Biochemist: A protein surface that mixes greasy side chains with charged ones poses a chemical problem: how do you cover the first kind without stranding the second away from water? Here the surface belongs to an Lcl C-terminal domain-containing protein from Alteromonadales, and its partner is a 63-residue minibinder.

The target is: MMINKEGTMRIFSKLSIIVTTTIFACSANAQVCVGNIPSTSPTAQFTVNADGTAIDNSTGLMWMRCSIGQSWDATNSTCTGGTEQLTWQQALQVAADYQYAGFDDWQLPNVKELSSLVERQCVDAAINNVVFPATLAQNYWTNTSGVGSITQAWAVAFYSGKTNLRSKASDVHLRLMRYAK

The starting binder is: DDYYKYELSEEFQKIMKLLLAELKKQGKLEEFYNREKEEVKDSDPEYAKEYISILEKLIEEIE

Folding the sequences together gives this model.
């Protein structure tokens, strides 16, 4: 890497490994969007609240803006901290017990509800990241069990917006919602 | 059960081809493809095979 001192090449192979590891550790996947694909989840569709919730006016669903495990930062309008990854049973239990923004009726969405958040013009993450900052480009649980596969449940993959069947024993991310009215 | 039929559709393929081309332009195509393969391997085997075949076809078309 550093080459020019006096022909002293001191740490080439170790430095290459370190640089590679650093690049890999900089895993903030910058969202990739193609503007001439019609937006399916535009910011104007949402009523964004200061308490870390947003109402999707097209569905009447209220969403937590942060993934479970993160904290809402009202000053910077973003989500901070690490996320929780839970088994399907744990995810259902966390949703049933969750209290936030003065509400106690939060739920794990079904696959159609969660898929409604997918922004088709984007990948990595396939979501409106202004309304839902710091969303992981990974699978998020739904409460929809697999038909014909009782050991699996549906997740929505926010790296591409596709749905996946995942083992109910897998540790997967969560976003909660509630019916606004 | 029909949730993944859109992802095999002609409409999806048109959209995904545009996204894959942009990923290639940004040097992110290989990482994206490898993650798709890893993440779909535990899904319905016939769906996984067909979906990955579609991605590979689209990648060949943009290359």
């Amino acid at each position: 890497m550093m080459i020019n001192k006096e022909g002293t090449m001191r740490i080439f192979s170790k430095l290459s490994i370190i640089v590679t590891t650093t690049i890999f550790a900089c895993s903030a996947n910058a969202q990739v969007c193609v503007g001439n694909i019609p937006s399916t989840s535009p910011t104007a569709q949402f009523t964004v609240n200061a308490d870390g919730t947003a109402i999707d006016n097209s569905t009447g669903l209220m969403w937590m803006r942060c993934s479970i495990g993160q904290s809402w930062d009202a000053t910077n309008s973003t989500c901070t901290g690490g996320t929780e990854q839970l088994t399907w049973q744990q995810a259902l239990q966390v949703a049933a017990d969750y209290q936030y923004a003065g509400f106690d009726d939060w739920q794990l969405p079904n696959v159609k509800e969660l898929s409604s958040l997918v922004e088709r013009q984007c990948v990595d993450a396939a979501i409106n990241n202004v309304v839902f900052p710091a969303t992981l480009a990974q699978n998020y649980w739904t409460n929809t069990s697999g038909v014909g596969s009782i050991t699996q449940a549906w997740a929505v993959a926010f790296y591409s917006g596709k749905t996946n069947l995942r083992s109910k024993a897998s540790d997967v991310h969560l976003r909660l919602m509630r019916y606004a009215k | 059960d029909d949730y993944y039929k859109y992802e095999l559709s002609e409409e999806f393929q048109k959209i995904m081809k545009l996204l894959l081309a942009e990923l290639k332009k940004q040097g992110k195509l290989e990482e994206f493809y490898n993650r798709e393969k890893e993440e779909v391997k535990d899904s319905d085997p016939e769906y996984a095979k067909e979906y990955i075949s579609i991605l590979e076809k689209l990648i060949e078309e943009i290359e």

Structural biologist: All structures and binding outcomes here are computed, not measured. Each round mutates the best binder so far, which we call the baseline.

Biochemist: After Y4F and E39Y, does the binder hold the target more or less avidly?

Structural biologist: Less avidly, the prediction suggests. F4 still rests on target W154, but position 39, in helix 3, trades its salt bridge to target R166 and hydrogen bond to target N139 for a bond to target Q138. That exchange may be costly here, though neither mutation is tested alone.

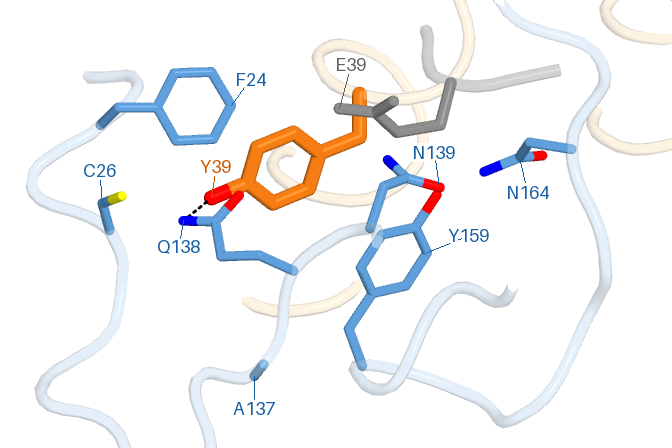
E39Y near target Q138, N139 and Y159, with the old side chain gray, the new one orange and target residues blue. Here and below, any dashes link polar atoms that lie close in one sampled model; some don't hold up in repeat predictions, and the text doesn't count them.

Biochemist: Does the F32L, S43V variant show enhanced affinity over the baseline?

Structural biologist: No, predicted affinity is diminished. Binder F32, in helix 3, lies against target V123 and S160, and the smaller leucine loses that packing. Loop residue V43 gains contact with target L165, apparently without compensating.

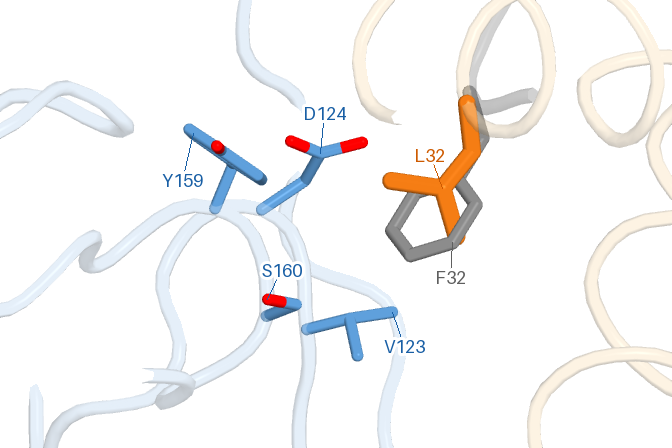
F32L beside target V123, D124, Y159 and S160.

Biochemist: Is binding better after E22Y and K28Y, or not?

Structural biologist: It's predicted to be far worse. Binder position 22, in helix 2, leaves target V32 and V34, while position 28 swaps a hydrogen bond to the backbone of target A30 for contact with target C26. Nearby packing also goes, suggesting that the rings shift the binder.

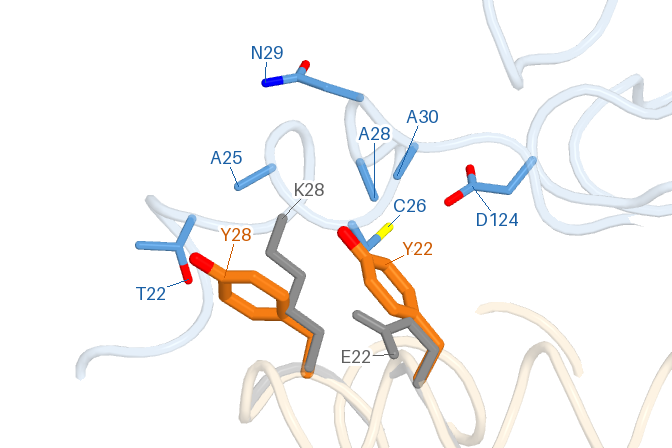
E22Y and K28Y near target C26, N29 and A30, with the old binder laid onto the new pose.

Biochemist: Do I15D and E22V improve complementarity at the interface?

Structural biologist: No, modelled binding worsens sharply, and the binder cannot be placed reliably. In the baseline, I15 of helix 2 covers target I37. Burying a carboxylate there would plausibly be expensive, but the new contacts are unknown.

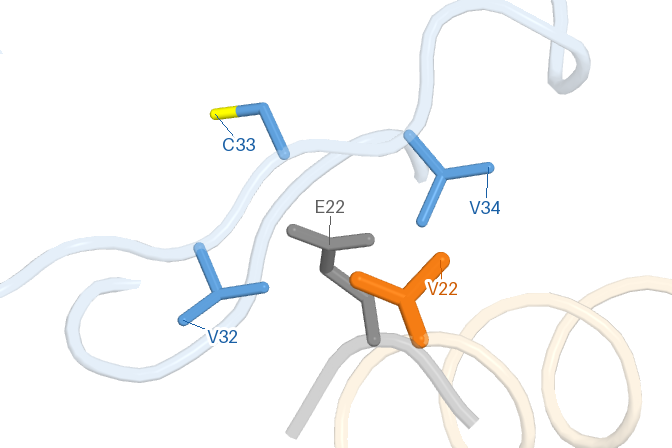
E22V with target V32, C33 and V34.

Biochemist: How does K28L with V40S compare with the baseline?

Structural biologist: It probably matches it in predicted binding. L28 loses the bond to target A30, and position 40 still only grazes target K162. Binder D42 and N-terminal neighbours aside, the gains lie around the end of helix 3: D42 forms a salt bridge with target R166 and S43 a hydrogen bond with target N164, perhaps offsetting the loss. Neither mutation is kept.

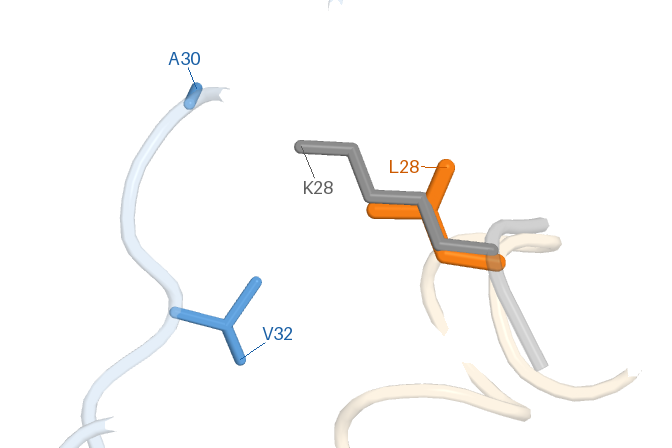
K28L beside target A30 and V32.

Biochemist: Is the L19F, E39M variant going to bind worse?

Structural biologist: Yes, far worse by prediction. Binder L19, in helix 2, nestles against target I37, C122 and V123. Phenylalanine reaches further, but binder L23 loses target V123 and binder F32 loses target S160. Methionine also forfeits the polar bonds at position 39.

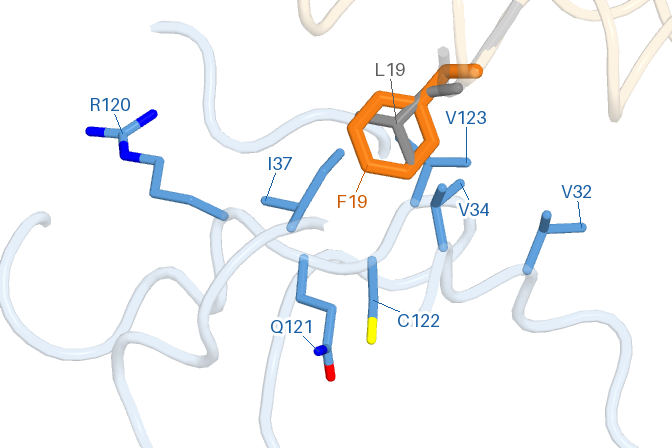
L19F among target V34, I37, R120, C122 and V123.

Biochemist: And with L19F and E31F, is binding more or less avid?

Structural biologist: Much less avid, as modelled. Binder E31 only brushes target N29, and F31 finds no lasting partner. Binder L23 and F32 lose the same contacts as in the previous round, so the ring at 19 probably pries its neighbours off the target.

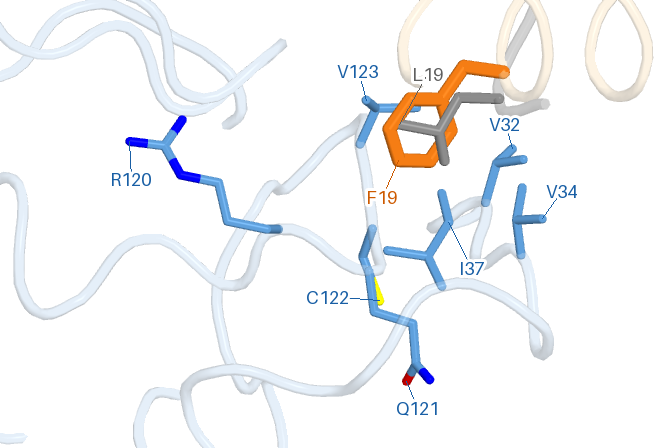
L19F among target I37, Q121, C122 and V123.

Biochemist: Do E39D and S43N enhance affinity?

Structural biologist: Yes, predicted affinity is enhanced, and both enter the baseline. The shorter D39 keeps glutamate's partners, adding hydrogen bonds to target Y159 and N164 and a salt bridge to target K162. Where serine hardly reaches, the amide of N43 bonds to target N164 and the backbone of target L165. Either mutation, or both, could account for the gain.

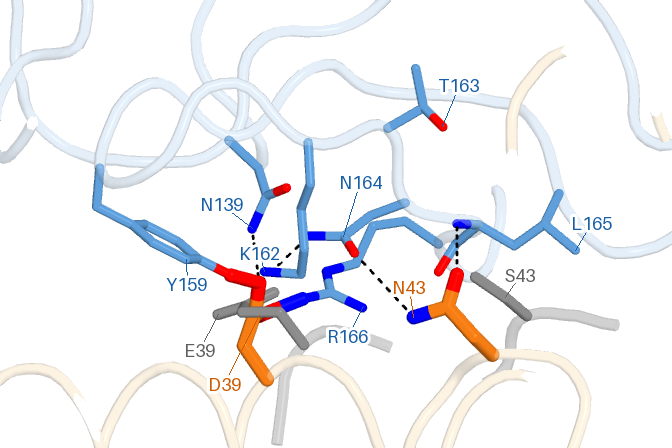
E39D and S43N with target N139, Y159, K162, N164, L165 and R166.

Biochemist: Is binding better after E36W and D39W, or not?

Structural biologist: No, it's computed to be much worse. Both tryptophans find packing, but helix 3 loses its salt bridges from these positions to target K162 and R166, along with hydrogen bonds such as that from E36 to target S160. Bulk seems a poor substitute for both acids at once.

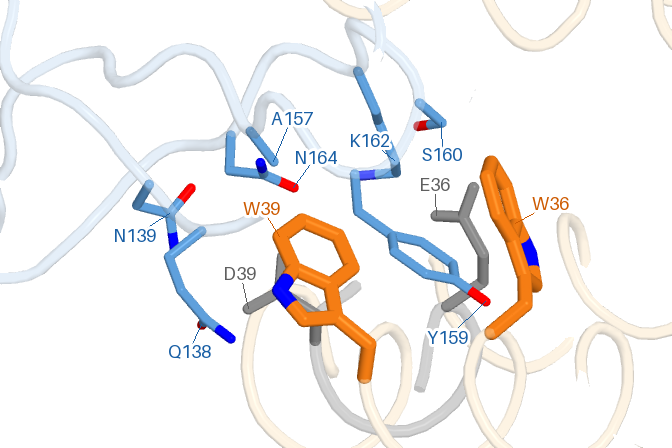
D39W and E36W near target N139, A157, Y159 and S160.

Biochemist: Do G27R and D39E improve the fit?

Structural biologist: No, predicted binding worsens. Binder loop position 27 has no stable contact either way. E39 retains target N139 and R166 but loses the extra bonds aspartate makes, suggesting that the shorter acid places its charge better.

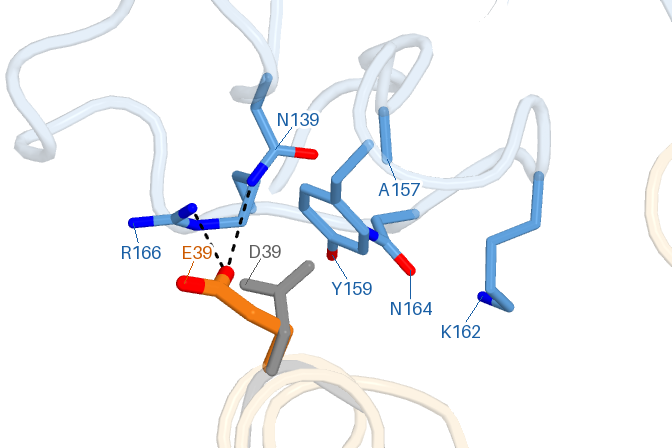
D39E with target N139, Y159, K162, N164 and R166.

Biochemist: How do G27M and K28W fare against the baseline?

Structural biologist: That variant probably underperforms it in predicted binding. M27 stays off the target, and W28 loses lysine's glancing contact with target A30 and V32. Such small changes don't explain the decline.

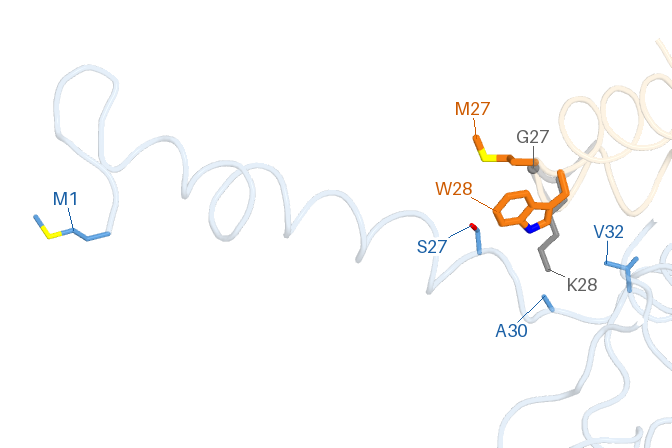
K28W and G27M with target S27, A30 and V32.

Biochemist: Is the L19W, Y47T variant going to bind worse?

Structural biologist: Yes, it's expected to. W19 bonds to the backbone of target R120 but gives up target V34, I37 and C122. In helix 4, T47 loses tyrosine's faint contact with target K162 and T163. Again, leucine seems to suit the hydrophobic patch better than a ring does.

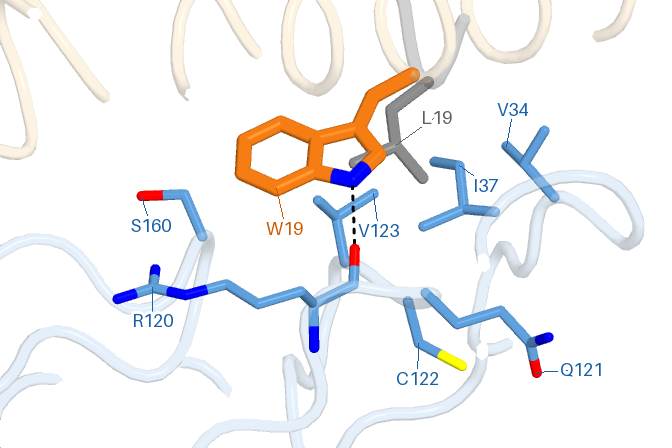
L19W among target I37, R120, V123 and S160.

Biochemist: After Y4A and E63D, is binding more or less avid?

Structural biologist: Apparently neither; predicted binding looks unchanged, and the baseline stays. Alanine loses most of the packing on target W154, so the binder's ring at position 4 appears dispensable. Its terminal residue 63 has no regular partner before or after.

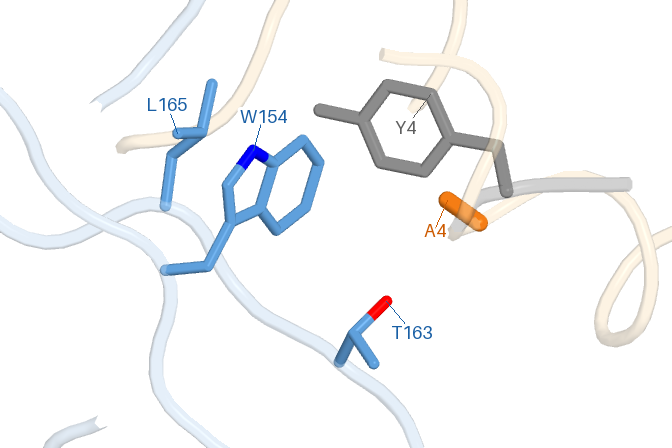
Y4A near target W154, T163 and L165.

Biochemist: Does D39Y with E50K show enhanced affinity?

Structural biologist: Yes, enhanced in the prediction, and both carry forward. Y39 replaces aspartate's polar network with packing against target A157, Y159 and N164. Binder E7 and Y47 gain bonds to target K162, while position 50 stays out of contact. Tyrosine at 39 is also part of the losing opening round, so its value may depend on context, such as N43, or the accompanying mutations may decide matters.

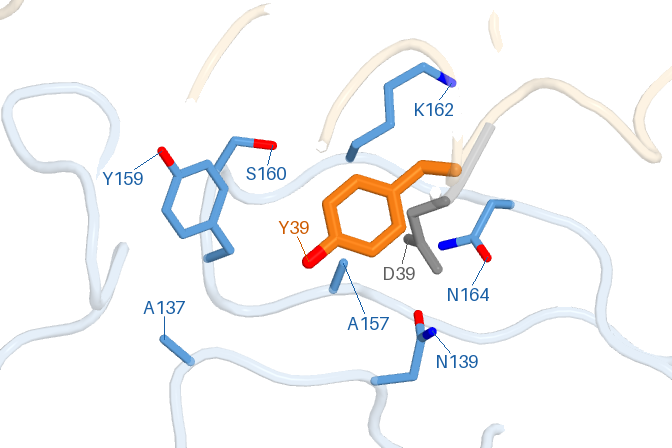
D39Y beside target A157, Y159 and N164.

Biochemist: Is binding better after Y39N and N43S, or not?

Structural biologist: It's worse, as modelled. N39 hydrogen-bonds to target N139 and Y159 but loses packing on target A157 and N164. S43 drops the bond to the backbone of target L165. Both smaller side chains may simply cover too little.

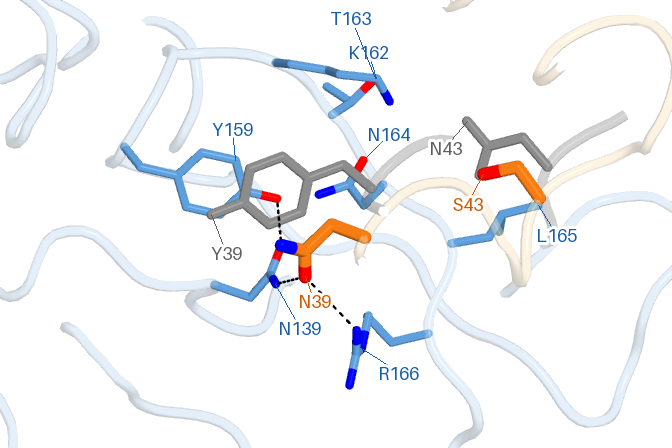
Y39N and N43S with target N139, Y159, N164 and L165.

Biochemist: Do Y6E and D42V improve complementarity?

Structural biologist: No, computed binding worsens greatly. Binder Y6, in helix 1, lies against target R120, and glutamate fails to hold that arginine despite its opposite charge. V42 loses only light contact with target Q152 and L165, so I suspect the missing ring, though the pair leaves that unproven.

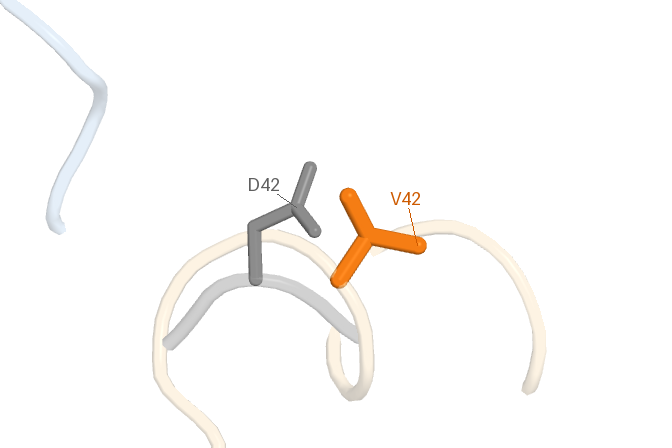
D42V with the old binder laid onto the new pose and no target residue close enough to draw.

Biochemist: How do F12H and F32K compare with the baseline?

Structural biologist: They probably fall far below it in predicted binding. H12 loses a slight touch on target R120. K32 gains a salt bridge to target D124 but surrenders packing on target V123, Y159 and S160. As with F32L, removing the broad aromatic face looks costly.

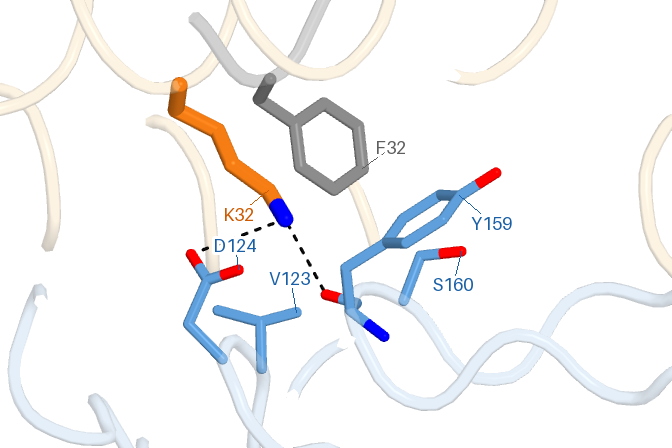
F32K beside target V123, D124, Y159 and S160.

Biochemist: Is the E7N, L23I variant going to bind worse?

Structural biologist: No, it's predicted to bind better, and both are kept. N7, in helix 1, loses the salt bridge to target K162 yet preserves the hydrogen bonds to target T163. In helix 2, I23 holds target V32 and adds target V123, perhaps because its branching fits better. Their contributions can't be separated.

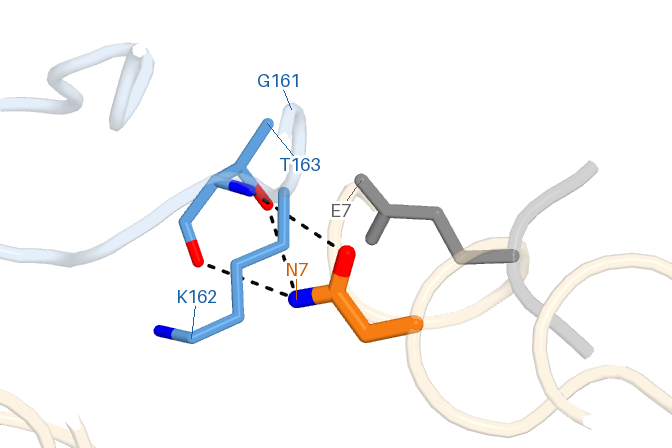
E7N with target G161, K162 and T163.

Biochemist: Which design is best overall?

Structural biologist: That one, with far better predicted binding than the start and a confidently modelled interface. Relative to the start, it carries E7N, L23I, E39Y, S43N and E50K.

Its sequence is: DDYYKYNLSEEFQKIMKLLLAEIKKQGKLEEFYNREKEYVKDNDPEYAKKYISILEKLIEEIE

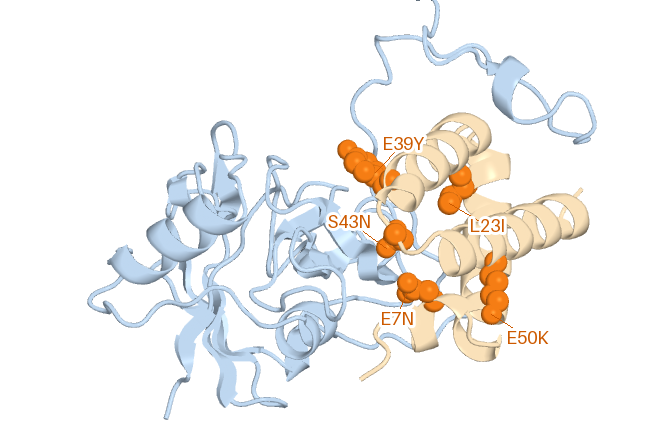
The final complex, with the target pale blue, the binder pale orange and side chains that differ from the start as orange spheres.

Biochemist: So what does this target want from a binder?

Structural biologist: The predictions favor aliphatic side chains at binder positions 15, 19 and 23, covering target V32, V34, I37 and V123. They favor rings at 6, against target R120, and at 32, against target V123 and S160. Asparagines at 7 and 43 suit the backbone of target T163 and L165, while an acid at 36 engages target S160 and K162. Alongside binder N43, position 39 does well with a short acid or a tyrosine near target Y159.

They disfavor aromatic bulk at 19, charge at 15 or 32, tyrosines at both 22 and 28, and tryptophans at both 36 and 39. Since the mutations come in pairs, each preference for a single position remains an inference.